# Nanobody variants against an HTH marR-type domain-containing protein

The target was an HTH marR-type domain-containing protein from unclassified Methanomassiliicoccales.

Target sequence: MSKVAFCPHCHRAVSSVKYGDRIVLYLDRFKPLPEDVRDIKDPRRFTAEGLSDSLGIPIAAVYRAKEQLVAQGILDLTLRWRLNKDGKRVFMFSLTPRGRAYAAALRAFQQSMEEALP

Starting nanobody, numbered sequentially along the chain: QVQLQESGGGLVQAGGSLRLSCAASGTTFSIAVMGWYRQAPGKERELVAGIARLGATRYADSVKSRFTISRDNAKNTVYLQMNSLKPEDTAVYYCAALDDTVSLTRYWGQGTQVTVSS

This is the structural model for those sequences.
Amino acid sequence: MSKVAFCPHCHRAVSSVKYGDRIVLYLDRFKPLPEDVRDIKDPRRFTAEGLSDSLGIPIAAVYRAKEQLVAQGILDLTLRWRLNKDGKRVFMFSLTPRGRAYAAALRAFQQSMEEALP
Amino acid sequence: QVQLQESGGGLVQAGGSLRLSCAASGTTFSIAVMGWYRQAPGKERELVAGIARLGATRYADSVKSRFTISRDNAKNTVYLQMNSLKPEDTAVYYCAALDDTVSLTRYWGQGTQVTVSS
């Protein structure tokens, strides 16, 4: 069970996970996207709409998180896009190497409860 | 080579408040996770609160609702607002940081004493 709130039965530290962190952890489950968008398997998964559907995050919140993640150097959307049915460009979310390192730090942070070591 | 500088500790009466600050220096990018541990005499060091760069938080059960962690990413600084202090909160409080490099290096401050008298 993904830890989003307090668990009274296990007396663990209570945590809160923000939308941007959820997007980062989700994207880190997949291999880096191919440079050629035609080679991407299941490309909708990496779009804002696909992320909104997969994570249950409001689409407006996905776009707001995108701005922060790009500004932090965690996401790169600049070269991977395709046209949707309305003829608009739809960019695909791809983690940078810094973004993958941040995902690793998040997992360590979420897993280091009870290991109160220096 | 990250250095952590803590401030804000001291002596306070039970029911009072203190605000701890910790600034990280020696890096060109934001620290992935920052937080506070504490250690009372004869006890093991324990997590008090932590916060990730994008906002995910964790709190020990014993301080939830009384302590609030926050951070200013532009300054690489973390804050711990401690309200409704109890004698049991008396400890040395250590700032801690986890970077987002491939090494996932952990850094510790020197600690600041918080003493709560009844």

All structures and binding changes here were computed, and none was measured.

## 1. F29S + V33N

This pair of CDR1 replacements was inferior by the score to the starting design, which remained the baseline. Binder Val33 had rested against target Phe109, while binder Phe29 had only grazed target Arg98. The variant could not be placed reliably. A polar amide probably suited the aromatic surface poorly, although either replacement could have been responsible.

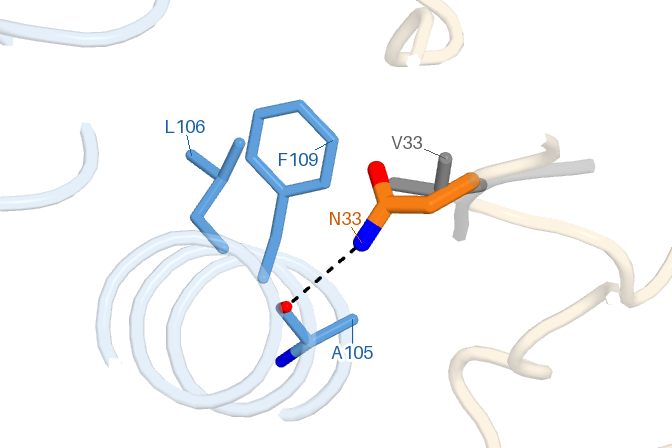
V33N near target Ala105, Leu106 and Phe109, with the old side chain gray, the new one orange and target residues blue. These views use one predicted model apiece and draw its polar contacts as dashes; the text follows the consensus of the predictions, so the two can differ.

## 2. V33P

Predicted affinity fell with V33P, so valine stayed. Again, no dependable binding geometry emerged once the side chain facing target Phe109 was replaced. Proline is nonpolar, but it restricts the backbone and lacks an amide hydrogen, suggesting that this position needed more than hydrophobicity.

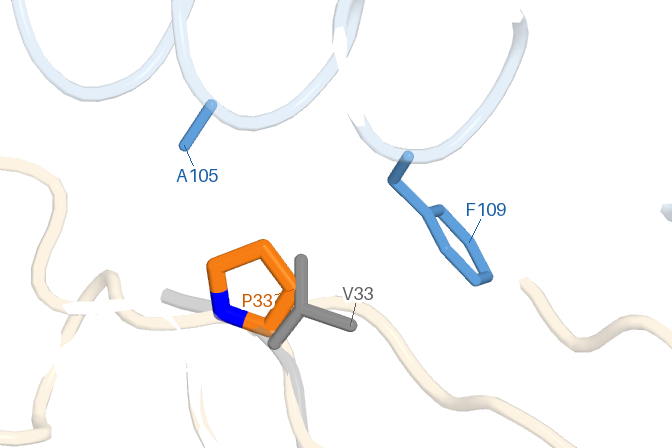
V33P laid onto the earlier pose, beside target Ala105 and Phe109.

## 3. R58E

The CDR2 charge reversal R58E was predicted to stabilize the complex and became the baseline. Arginine had lain against target Phe109 and Met113, whereas glutamate merely brushed target Gln110. Elsewhere, binder Val33 gained packing against target Ala105 and Leu106, and framework Tyr37 reached target Met113. Removing a long, charged side chain may have let this hydrophobic patch settle against the nanobody.

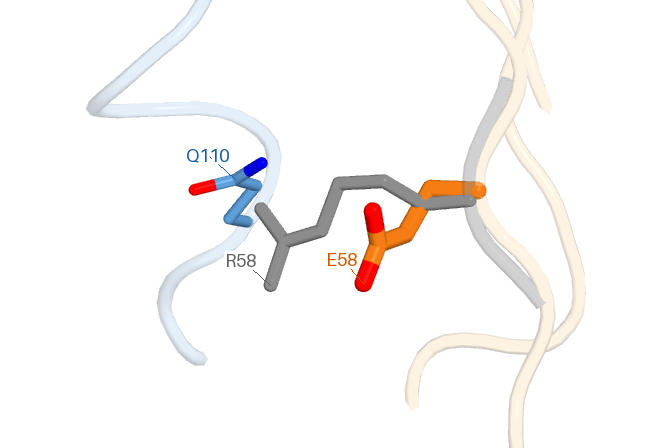
R58E near target Gln110, with the old binder laid onto the new pose.

## 4. F29Y + L98I

Together, F29Y + L98I left predicted affinity essentially unchanged and were not kept. Binder Phe29 had formed a backbone hydrogen bond to target Arg98 in the baseline; tyrosine packed against that residue instead. In CDR3, Ile98 retained leucine's contacts with target Ala105, Ala108 and Phe109. Target Met113 lost contact with this position and with binder Arg106 and Trp108, apparently at little net cost.

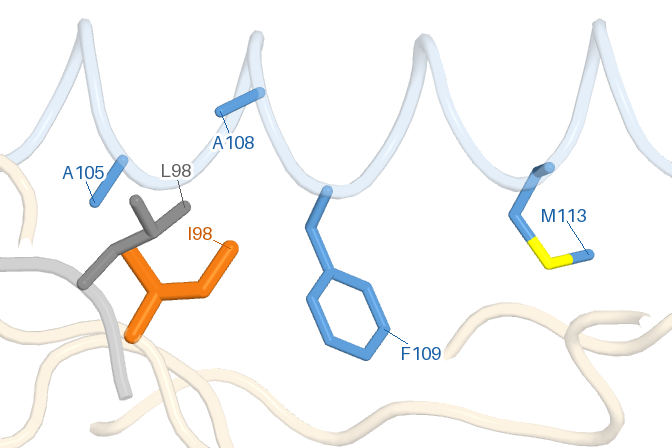
L98I beside target Ala105, Ala108, Phe109 and Met113.

## 5. G35V + R53N

The G35V + R53N variant was far inferior by the score and was discarded. In CDR2, Arg53 had hydrogen-bonded to target Gln72 and leaned on target Tyr102, while binder Gly35 had scarcely reached target Phe109. With no trustworthy pose for the variant, the cause remained uncertain: asparagine may have been too short, or valine too bulky.

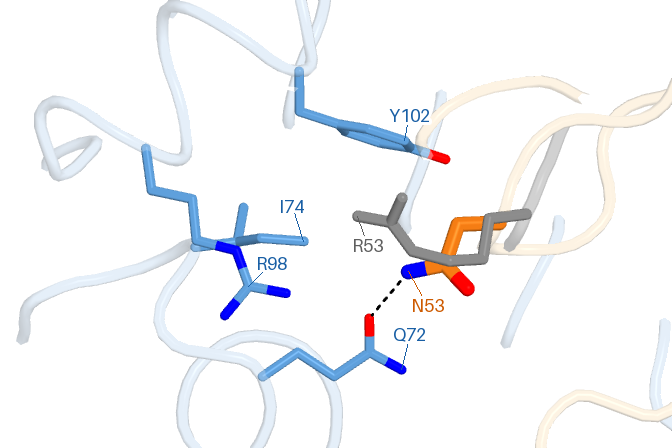
R53N with target Gln72, Ile74, Arg98 and Tyr102.

## 6. I51L + A56M

Predicted affinity rose with I51L + A56M, and both CDR2 replacements entered the baseline. Binder Met56 preserved alanine's packing and backbone hydrogen bond with target Asp21 and extended to target Val17, Leu106 and Gln110, although binder Val33 lost target Ala105. Position 51 made no consistent contact before or after. Methionine's flexible reach offered a plausible explanation, but the replacements were never separated.

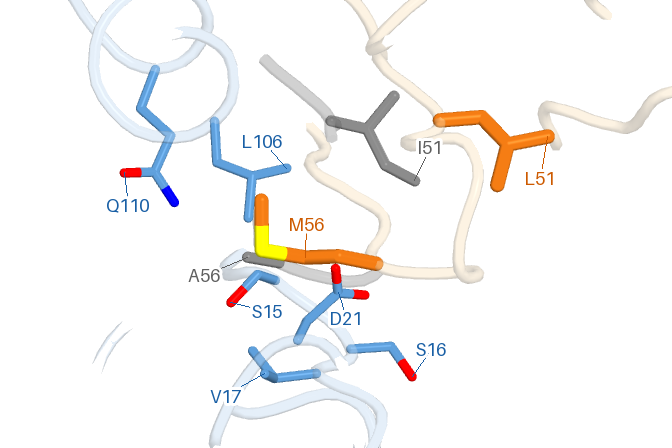
A56M and I51L, with target residues including Val17, Asp21, Leu106 and Gln110.

## 7. R53H

R53H was predicted to destabilize the complex severely, leaving the baseline unchanged. Histidine still hydrogen-bonded to target Gln72 and touched target Tyr102, and it removed the close approach of like charges at target Arg98. However, binder Leu54 lost its packing on Gln72, and binder Thr57 lost a hydrogen bond to the backbone of target Ser16. Arginine's length may have helped position the whole loop.

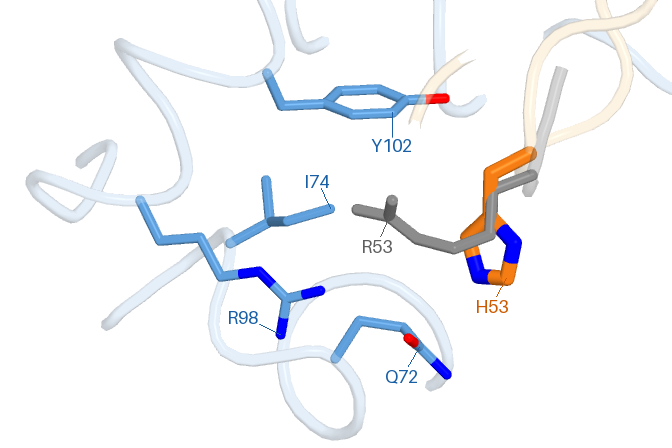
R53H among target Gln72, Ile74, Arg98 and Tyr102.

## 8. L98I

On its own, L98I was level with the baseline by the score, and leucine was retained. Binder Leu98 had packed only on target Ala105 in this background. Isoleucine also reached target Ala108 and Phe109, and binder Tyr37 met target Ser112. The added contacts brought no evident benefit, suggesting that either aliphatic shape sufficed.

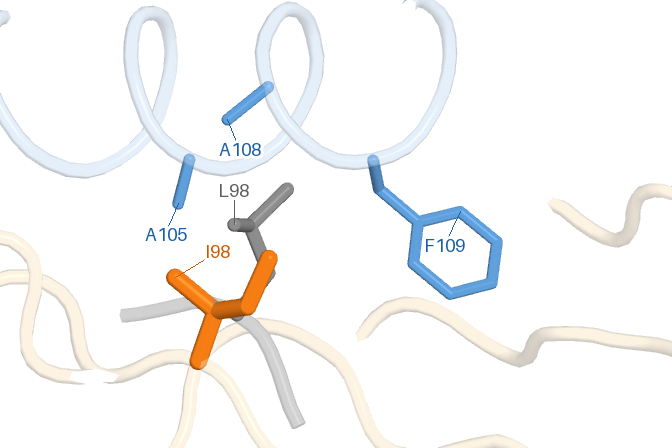
L98I against target Ala105, Ala108 and Phe109.

## 9. G55S

With G55S in CDR2, predicted affinity fell, so glycine stayed. It had only skimmed target Ser16, Lys18 and Asp21. Serine packed against Lys18, but binder Leu54 lost target Gln72, and binder Thr57 lost its hydrogen bond to the Ser16 backbone. Glycine permits backbone angles that other residues disfavor, and this loop may have relied on that freedom.

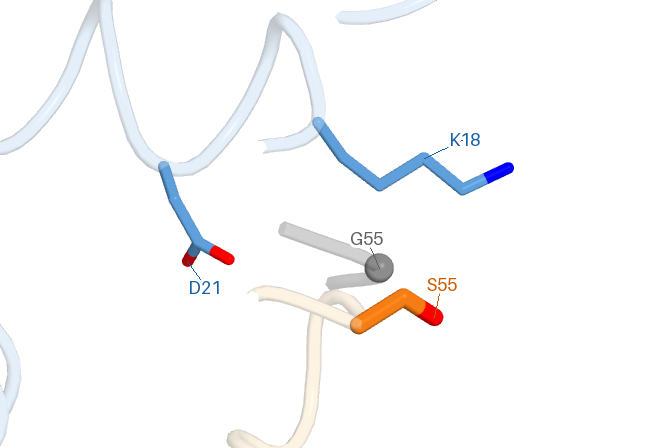
G55S near target Lys18 and Asp21.

## 10. D100Y

The CDR3 replacement D100Y was inferior by the score and was dropped. Both side chains packed against target Arg98, Ala101 and Tyr102, but tyrosine exchanged aspartate's salt bridge to Arg98 for a hydrogen bond. Binder Thr57 gained a hydrogen bond to the backbone of target Val14, while binder Leu54 lost target Gln72. A neutral partner probably could not compensate for the missing charge pair.

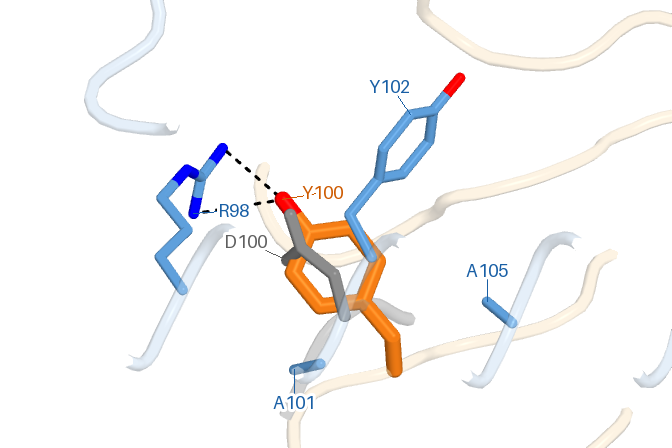
D100Y with target Arg98, Ala101, Tyr102 and Ala105.

## 11. R53S

Predicted affinity fell sharply with R53S, and the baseline held. Serine hardly reached target Gln72 or Tyr102, giving up arginine's hydrogen bond to the former and packing on the latter. Alongside the histidine result, this suggested that arginine's reach outweighed any repulsion from target Arg98.

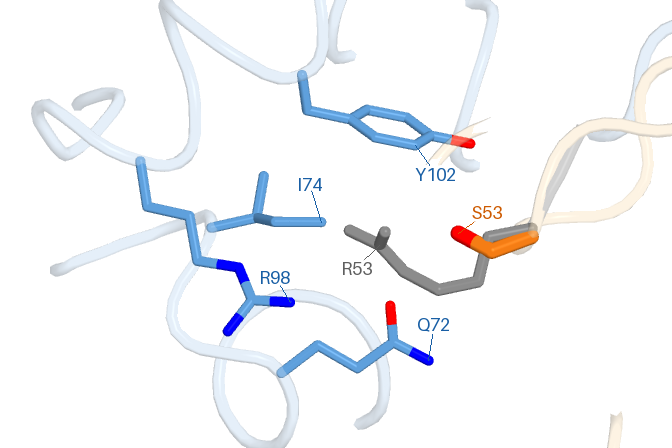
R53S beside target Gln72, Ile74, Arg98 and Tyr102.

## 12. G50F

G50F in CDR2 was far superior by the score and became the baseline. Glycine had made only glancing contact with target Phe109, whereas phenylalanine packed against target Phe109, Gln110 and Met113. The ring probably filled vacant space over this largely hydrophobic helix face. In addition, binder Val33 regained target Ala105, binder Tyr37 hydrogen-bonded to target Ser112, and binder Leu54 traded target Gln72 for Leu69.

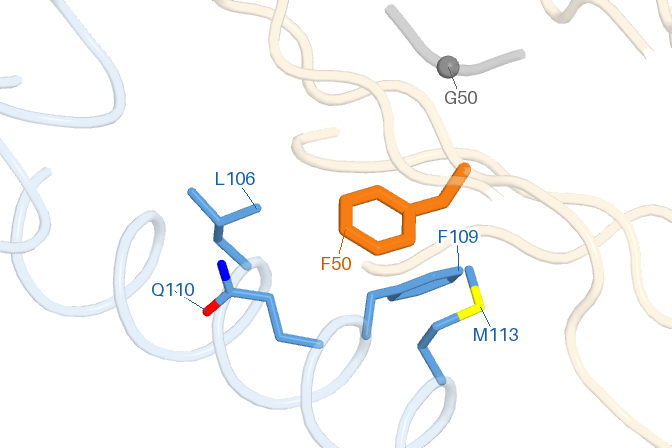
G50F against target Leu106, Phe109, Gln110 and Met113.

## 13. F50Y + D100T

Combining F50Y + D100T was predicted to destabilize the complex greatly, and neither was kept. Binder Tyr50 retained phenylalanine's contacts and added target Leu106, while binder Glu58 packed on target Met113. Binder Thr100 kept only target Tyr102, losing the salt bridge to target Arg98, and both it and binder Leu104 lost target Ala101. The missing charge pair, a hydroxyl in nonpolar surroundings, or both could have explained the result.

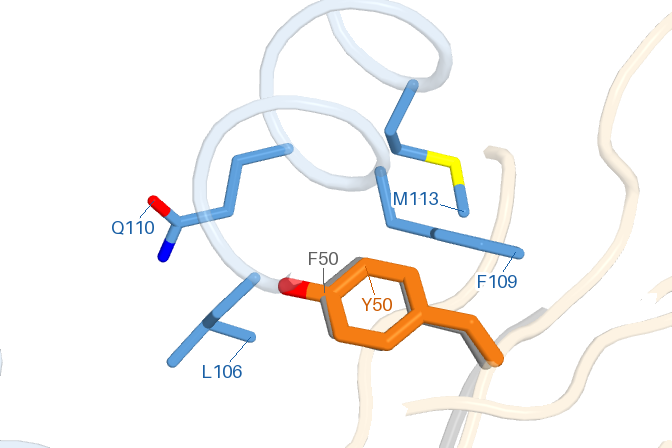
F50Y near target Leu106, Phe109, Gln110 and Met113.

## 14. A32V

Predicted affinity fell steeply with A32V in CDR1, so alanine remained. Valine still touched target Tyr102, but that ring gained binder Ala52 as a neighbor and lost binder Arg53. Binder Val33 also lost target Leu106, and binder Asp100 lost target Ala101. New contacts from framework Arg71 and Tyr79 to the target's N-terminus suggested that the extra bulk had shifted the fit.

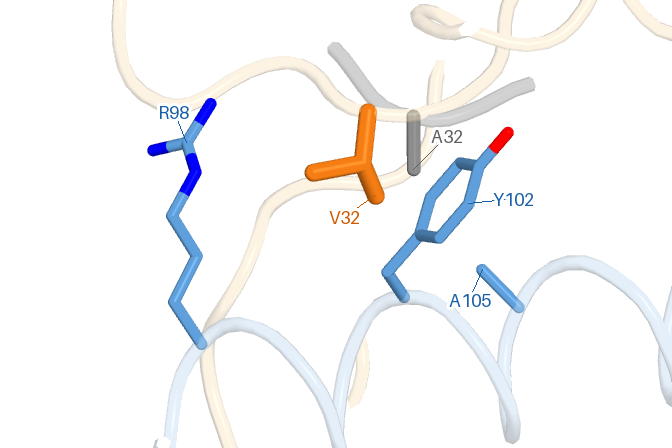
A32V with target Arg98, Tyr102 and Ala105.

## 15. V33L + L54A

By the score, V33L + L54A was far inferior and was set aside. Binder Val33 had contacted target Ala105, Leu106 and Phe109. Binder Leu54 had nestled among target Asp21, Gln68, Leu69, Ile74 and Tyr102, with a backbone hydrogen bond to Tyr102. The variant's placement was too uncertain to interpret; crowding at position 33 and an emptied pocket at position 54 were both plausible.

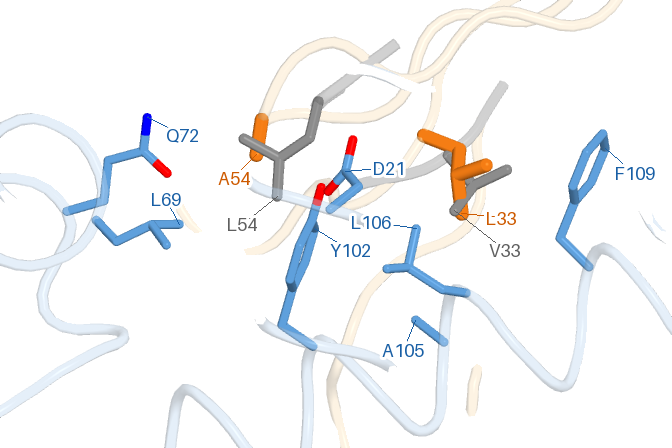
L54A and V33L, with target residues including Leu69, Tyr102, Leu106 and Phe109.

## 16. E58Q + A97K

E58Q + A97K was predicted to destabilize the complex strongly and was not adopted. Binder Gln58 packed on target Met113, which glutamate had only brushed. In CDR3, Ala97 had grazed target Phe109, while lysine found no steady partner. Binder Tyr37 lost its hydrogen bond to target Ser112, and binder Leu54 lost target Gln68. A bulky charge near the hydrophobic patch may have been disruptive, though lysine's effect was not isolated.

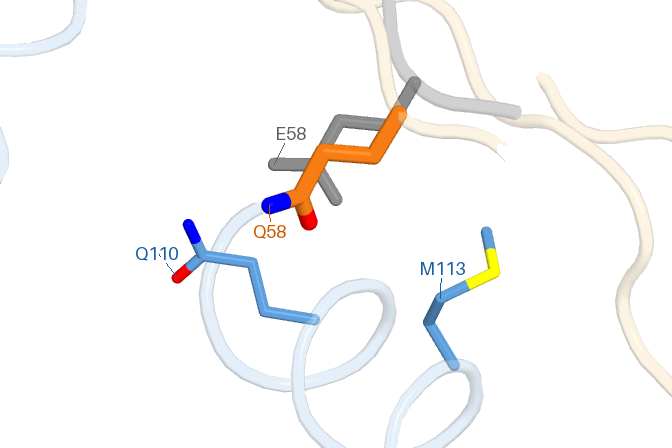
E58Q beside target Gln110 and Met113.

## The best design and what the predictions favored

The best design came from variant 12 and carried G50F + I51L + A56M + R58E. It was far superior to the start by the score, with a confidently predicted interface.

Final sequence: QVQLQESGGGLVQAGGSLRLSCAASGTTFSIAVMGWYRQAPGKERELVAFLARLGMTEYADSVKSRFTISRDNAKNTVYLQMNSLKPEDTAVYYCAALDDTVSLTRYWGQGTQVTVSS

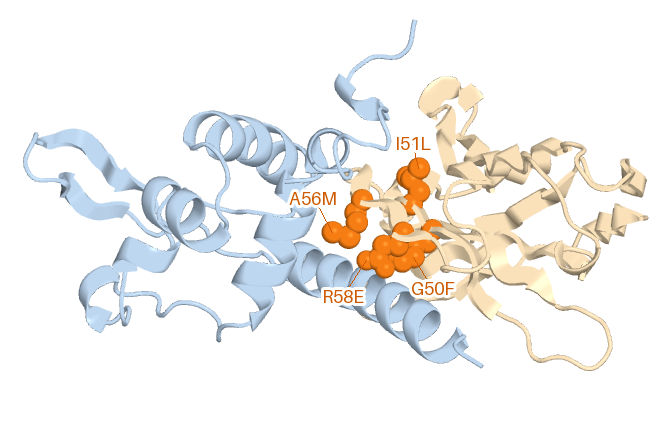
The whole final complex, with the target pale blue, the binder pale orange and side chains that differ from the start as orange spheres.

The predictions favored nonpolar coverage of the target helix bearing Ala105, Leu106, Phe109 and Met113. On the binder, that meant phenylalanine at 50, valine at 33, and leucine or isoleucine at 98, supported by Leu47 and Leu104. Methionine at 56 was favored together with leucine at 51, and glutamate was preferred to arginine at 58.

Around target Tyr102, the preferred binder kept a small Ala32, a pocket-filling Leu54 and a flexible Gly55. Its main polar anchors were the long Arg53, reaching target Gln72, and the acidic Asp100, paired with target Arg98.

The predictions argued against shortening binder Arg53, neutralizing Asp100, enlarging Ala32 or Gly55, or putting proline at 33. Added bulk was favored where there appeared to be room for it, but extra contacts alone did not ensure higher predicted affinity.